Engineer: The target is a GINS subunit domain-containing protein: MKLCSEAKDEMNRFEMMFLNEARECIFQKPIPEIFVGGRKLGPFKKGDRASFPNWIIERFLKHDIVDIVPEDAYDSLRRLQNLYREEEKQPHKLQTFQPFLYTALSRKVLRLQSDRTSIDPRKYDEIEKLQRMVPFLVETRLSKILRVAKSGAYQDKRKQMAYEERWLCEELIDLLSGWRQNIME

The starting design is a 69-residue minibinder: GNMTKEEVREYVLKYFQIMYALDKLFDDGVTDEQFAEQIRAFLRKLSAIDYGLTEEDIEEITEEVMANV

Predicted starting complex, target first:
Amino acid sequence: MKLCSEAKDEMNRFEMMFLNEARECIFQKPIPEIFVGGRKLGPFKKGDRASFPNWIIERFLKHDIVDIVPEDAYDSLRRLQNLYREEEKQPHKLQTFQPFLYTALSRKVLRLQSDRTSIDPRKYDEIEKLQRMVPFLVETRLSKILRVAKSGAYQDKRKQMAYEERWLCEELIDLLSGWRQNIME
Amino acid sequence: GNMTKEEVREYVLKYFQIMYALDKLFDDGVTDEQFAEQIRAFLRKLSAIDYGLTEEDIEEITEEVMANV
């Protein structure tokens, strides 16, 4: 099906955009100065702040080298729990999602599942909570996205949507426009 | 919006060499061939959504990164 193939390509595009996007981190452990290919990284010590593409951050997070600064930690469990609560509380309002929220959550779950210290009960608890909550959040958002697509409010609401939701809403609008134009001929 | 071939090459040289150094620093057990395949996979995904990378381009860029690690 054409839309299923296009969805996969777009999800891959959003993933690549996320990986290249920079976030700010605070070092929790030092790393030495590293020279590779004539380029220098570090040194960094505990408390240092620096920004990196998410490709690099994922390596640091795997080894507990950094924490993401609060302003950029939109995929934290606490912020997701608060976001879900507000989304449910206001069924007629679309809460503002960071554009990369779904990609960041998906990659976070993959990282936590692949962690060689997977016997840590605290990390296992976070994975379980994320995996339970995300499907409900997705279904609640889907209902609201469908209403936006139907009503023509997309231009007013797009800034509150993640990239995956914008793609979905735009495709739905185009489909509905074609259907409406042709059903009453 | 889309990166040129040279911009892709410079990005890959910069960040994948850093990632290689981090993988070795952390002793993650990633072999050179496994790392090279990560570069190829990245470039193939990029080529599928952006224009301009042939398989020859992908191999040249991958080989350049690996020669400089």

How does it sit?

Analyst: All structures and outcomes here are computed, with no experiments behind them. The binder's first helix lays Ile18, Met19, Leu22 and Phe26 across a hydrophobic patch around target Trp55, Ile56 and Phe60. In the following loop, binder Asp28 pairs with target Lys62, while the second helix covers target Met16.

Engineer: Is Lys14 to Asp with Ile49 to Val an upgrade?

Analyst: No, it's a predicted sideways move. In the first helix, Asp14 gives up lysine's contact with target Arg39. In the second, Val49 keeps target Arg13 and trades Met16 for Asn12. Neither is kept.

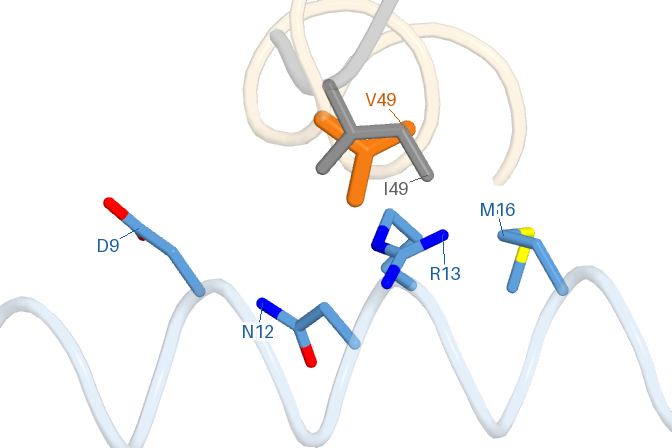
Ile49 to Val, with the old side chain gray, the new orange, and target Asp9, Asn12, Arg13 and Met16 blue. These views use one predicted model apiece and draw its polar contacts as dashes; some don't hold up in repeat predictions, and the text doesn't count them.

Engineer: What does Ile49 to Val alone do to affinity?

Analyst: Nothing meaningful in the predictions. The smaller side chain makes the same trade, apparently an even one, so Ile49 stays.

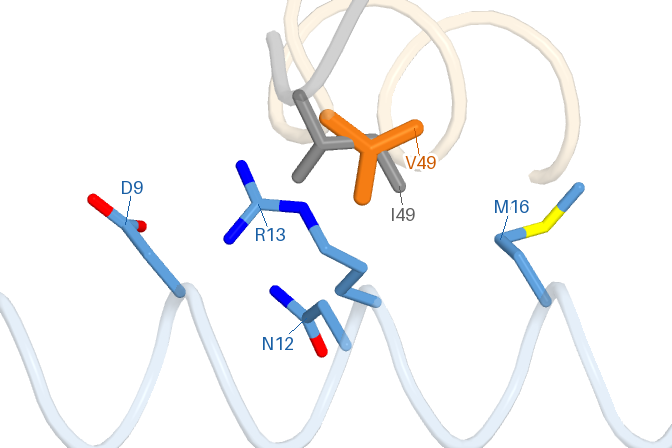
Ile49 to Val beside target Asn12, Arg13 and Met16.

Engineer: In which direction does Tyr15 to Arg push binding?

Analyst: Sharply upward, as modelled. This first-helix position shifts from target Pro53 and Ile56 to Trp55, and binder Asp50 gains a salt bridge to target Arg13. Arginine's flat, charged tip often suits aromatic rings, which may explain the gain. This becomes the best design so far.

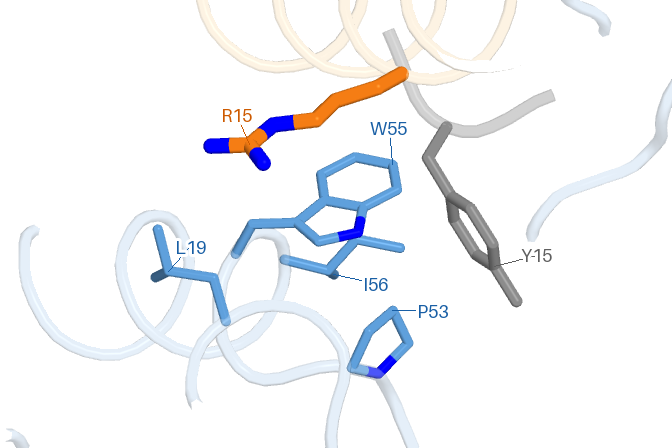
Tyr15 to Arg near target Pro53, Trp55 and Ile56.

Engineer: How does affinity change with Leu25 to Lys?

Analyst: Predicted affinity falls, so Leu25 stays. Late in the first helix, lysine touches target Ile34 instead of Pro32, and binder Asp50 loses its salt bridge. A charge probably suits this nonpolar surface poorly.

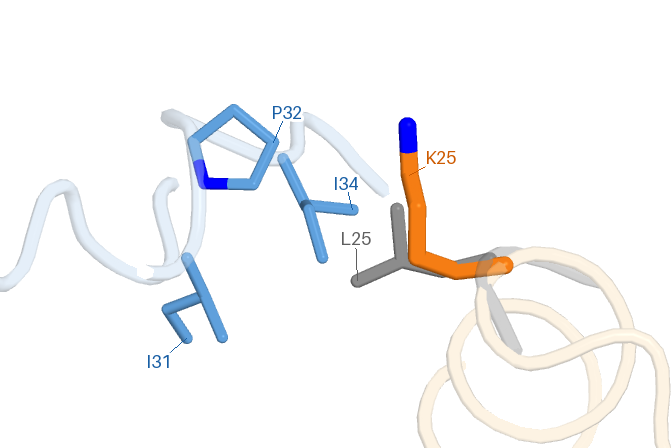
Leu25 to Lys by target Ile31, Pro32 and Ile34.

Engineer: Is Arg15 to Ile with Asp28 to Trp an upgrade?

Analyst: No, it's a large predicted downgrade, and both are dropped. Ile15 still meets target Trp55, but without a charge. Trp28 rests against target Arg59 and keeps the His63 hydrogen bond, but loses the Lys62 salt bridge. Binder Ile18 also leaves target Ile56. Either mutation could be responsible.

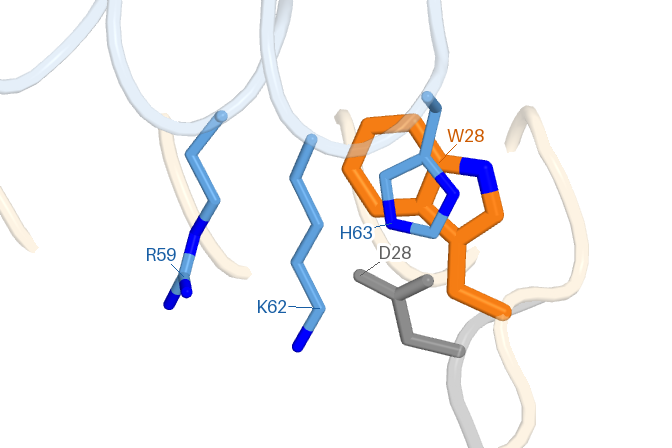
Asp28 to Trp with target Arg59, Lys62 and His63.

Engineer: What does Phe26 to Tyr do?

Analyst: It lowers predicted affinity, so Phe26 stays. The first-helix ring keeps target His63 and Ile65 but loses Arg59 and Phe60, and binder Asp28 and Asp50 each lose a polar contact. The added hydroxyl may be hard to bury here.

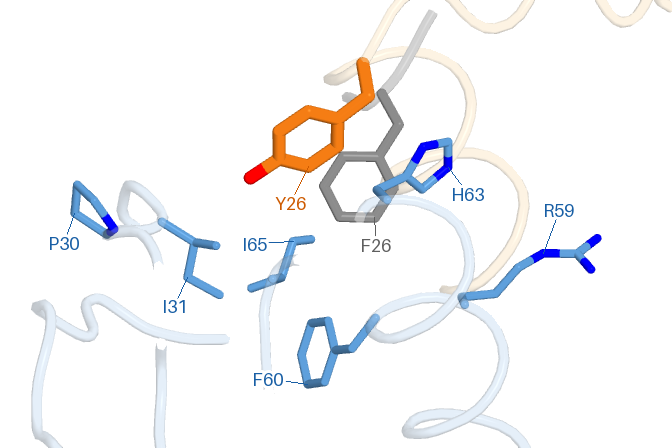
Phe26 to Tyr among target Arg59, Phe60, His63 and Ile65.

Engineer: Which way does Phe26 to Leu with Asp28 to Glu push binding?

Analyst: Nowhere; predicted binding stays put. Leu26 loses target Phe60 but still covers Arg59, His63 and Ile65, and Glu28 preserves aspartate's contacts. Similar chemistry seems sufficient, though neither is carried forward.

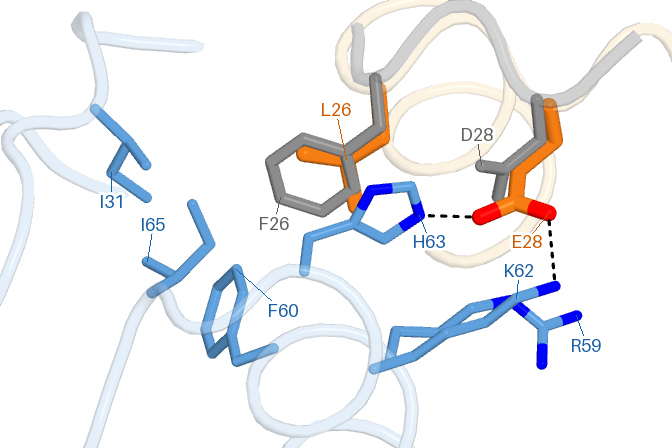
Phe26 to Leu and Asp28 to Glu near target Phe60, Lys62 and His63.

Engineer: Describe the change from Lys14 to Arg.

Analyst: Predicted affinity holds steady, and Lys14 remains. Both residues lie against target Arg39, so the like-charge pairing persists. Binder Asp28 loses its salt bridge without evident cost.

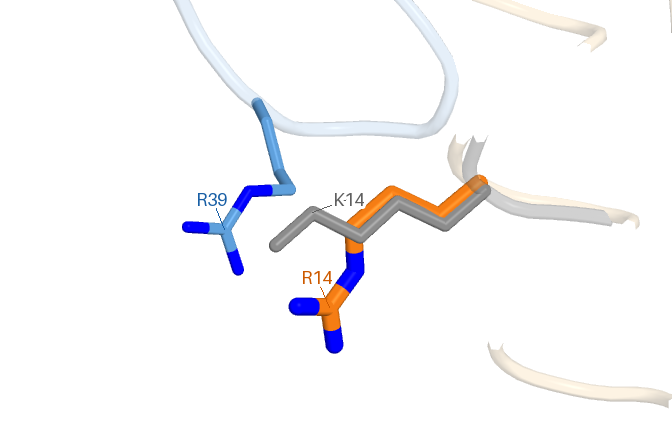
Lys14 to Arg beside target Arg39.

Engineer: Is Asp28 to Glu with Leu46 to Tyr an upgrade?

Analyst: Yes, a predicted upgrade, making this the best design so far. Glu28 retains the bonds to target Lys62 and His63. In the second helix, Tyr46 keeps leucine's contact with target Met16, reaches Asn12 and hydrogen-bonds to Glu15. That reach may help, but this variant cannot separate the mutations.

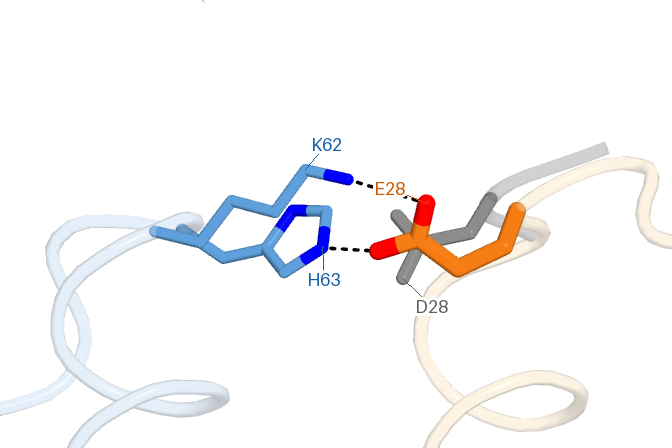
Asp28 to Glu with target Lys62 and His63.

Engineer: What do Gln17 to His and Met19 to Val do to affinity?

Analyst: Nothing meaningful is predicted, and neither is kept. His17 loses glutamine's hydrogen bond from the first helix to target Arg39 and only grazes Val36. Val19, still hydrophobic, meets target Trp55 and Arg59 as methionine does.

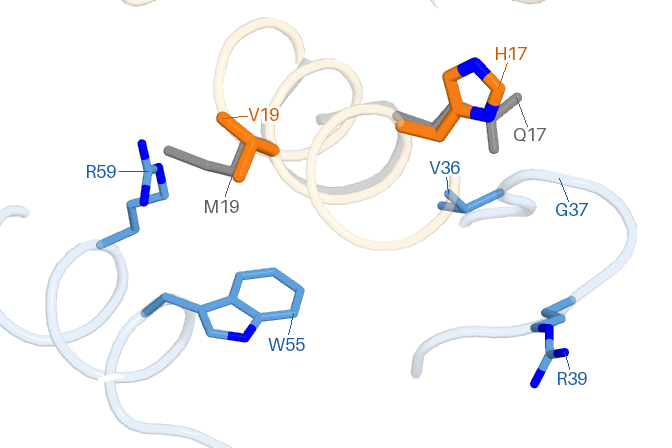
Gln17 to His and Met19 to Val near target Val36, Arg39, Trp55 and Arg59.

Engineer: Where do Tyr11 to Phe and Lys14 to Asp push binding?

Analyst: Steeply downward in the predictions, so both are discarded. Lacking the hydroxyl, first-helix Phe11 loses the hydrogen bond to target Asn20 and most packing against Met16 and Asn20. Asp14 now forms a salt bridge with target Arg39, while binder Gln17 loses its bond there. Asp14's earlier tolerance makes Phe11 the likelier cause.

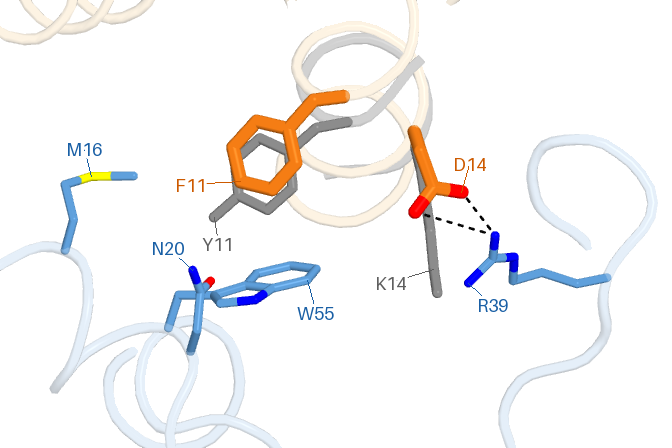
Tyr11 to Phe and Lys14 to Asp with target Met16, Asn20 and Arg39.

Engineer: How does affinity respond to Gly1 to Ala with Met19 to Lys?

Analyst: Predicted affinity holds, and neither is adopted. Binder position 1 has no lasting target contact either way. Lys19 gives up packing on target Trp55 and Arg59 and brings a like charge near the latter. A new salt bridge from binder Glu28 to that arginine may compensate.

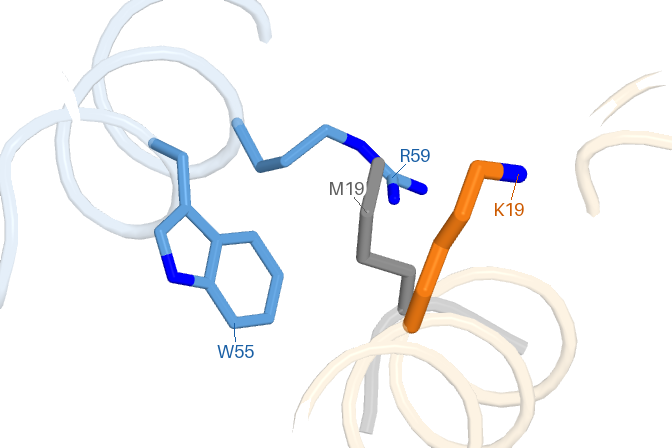
Met19 to Lys by target Trp55 and Arg59.

Engineer: Is Asp23 to Asn an upgrade?

Analyst: No, a computed sideways move, so Asp23 stays. Its salt bridge from the first helix to target Arg59 becomes a hydrogen bond, and binder Glu28 picks up the charge pairing, perhaps covering the loss.

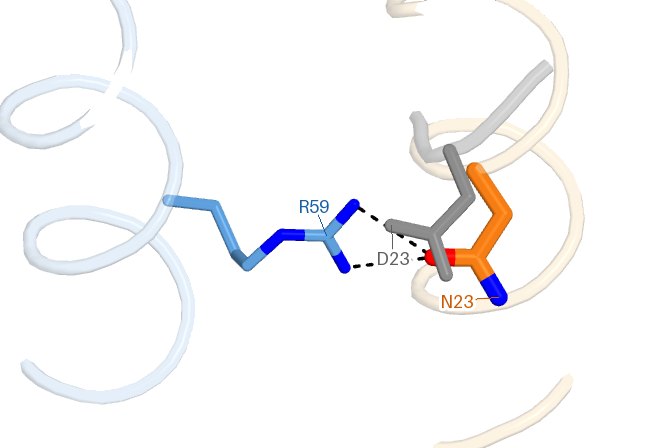
Asp23 to Asn facing target Arg59.

Engineer: What does Gly1 to Met do?

Analyst: Expected affinity is essentially unchanged, and Gly1 remains. Neither residue at the binder's tip holds on to the target.

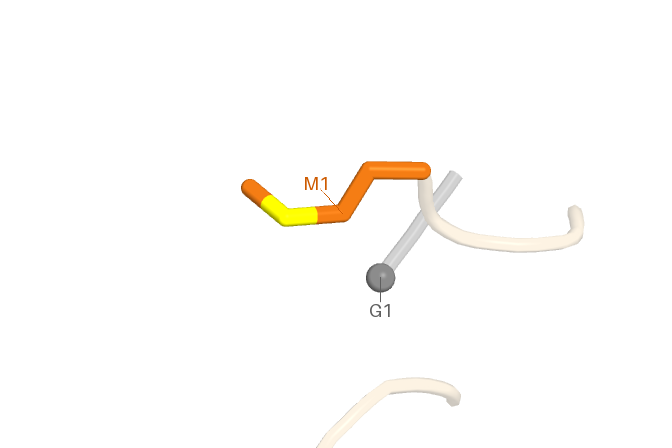
Gly1 to Met, with the old binder overlaid on the new pose and no target residue near enough to draw.

Engineer: Which way do Tyr11 to Phe and Phe26 to Leu push binding?

Analyst: Downward, as modelled, so both are dropped. Phe11 again loses the hydrogen bond to target Asn20 and only brushes it and Met16. Leu26 trades target Phe60 for Arg59 while keeping His63 and Ile65. Leu26 is tolerated in an earlier pairing and both Phe11 variants decline, which suggests the tyrosine hydroxyl matters.

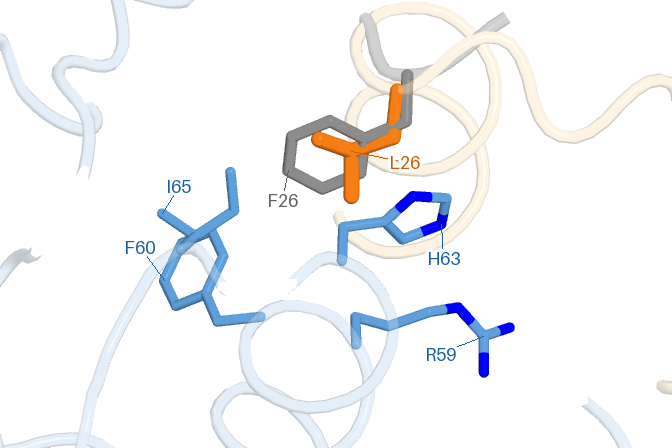
Phe26 to Leu among target Arg59, Phe60, His63 and Ile65.

Engineer: Describe the change from Glu28 to Ile with Phe42 to Met.

Analyst: Predicted affinity falls, so neither is kept. Ile28 touches target His63 but cannot make glutamate's bonds to it or Lys62. Second-helix Met42 still meets target Met16. The lost polar bonds are a plausible cause, though losing the ring could also matter.

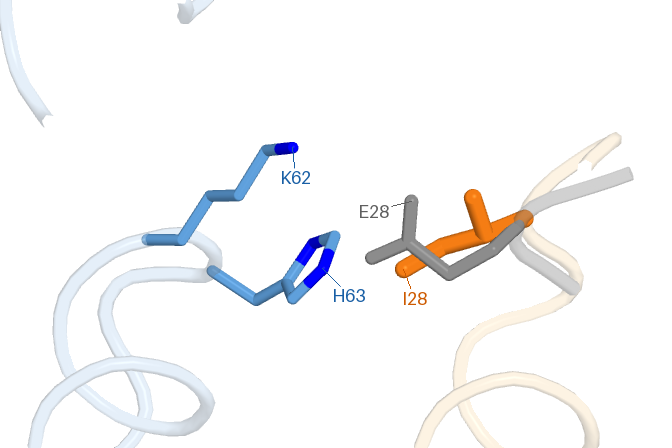
Glu28 to Ile beside target Lys62 and His63.

Engineer: Is Asp23 to Asn with Tyr46 to Leu an upgrade?

Analyst: No, it's a predicted sideways move, and neither is adopted. Asn23 again hydrogen-bonds to target Arg59 as binder Glu28 supplies the salt bridge. Leu46 keeps target Met16 but loses Asn12 and Glu15, which cautions against crediting Tyr46 alone for the earlier gain.

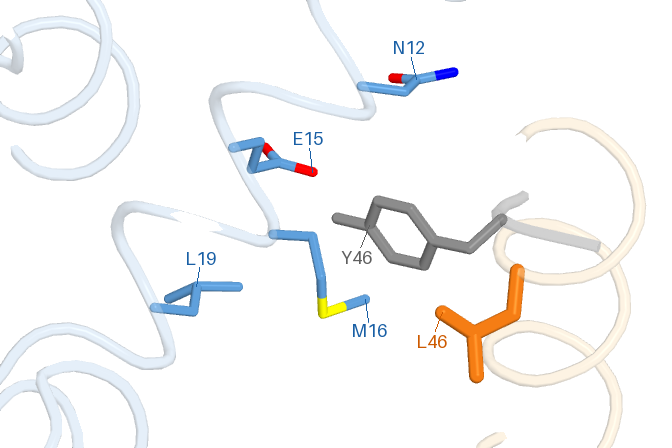
Tyr46 to Leu near target Asn12, Glu15, Met16 and Leu19.

Engineer: Which design is best overall?

Analyst: The one carrying Tyr15 to Arg, Asp28 to Glu and Leu46 to Tyr. It is predicted to bind far better than the start, with a confidently modelled interface: GNMTKEEVREYVLKRFQIMYALDKLFDEGVTDEQFAEQIRAFLRKYSAIDYGLTEEDIEEITEEVMANV

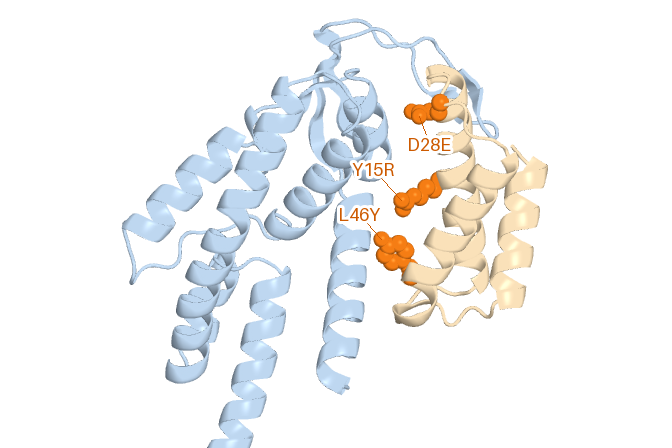
The final complex, with the target pale blue, the binder pale orange, and binder Arg15, Glu28 and Tyr46 as orange spheres.

Engineer: What does this target want from a binder?

Analyst: The predictions favor a hydrophobic first-helix face, with binder Ile18, Leu22, Leu25 and Phe26 covering target Trp55, Ile56, Phe60, Ile65 and Pro32. Binder Arg15 against target Trp55 is the clearest single gain. They also appear to favor binder Tyr11 bonding to target Asn20, an acid at binder position 28 near target Lys62 and His63, and bulky residues at binder positions 42 and 46 over target Met16.

Binder positions 1, 14, 17, 19, 23 and 49 look more forgiving. The predictions discourage lysine at 25 and tyrosine at 26 and, on evidence from paired mutations only, phenylalanine at 11 and hydrophobic residues at 28.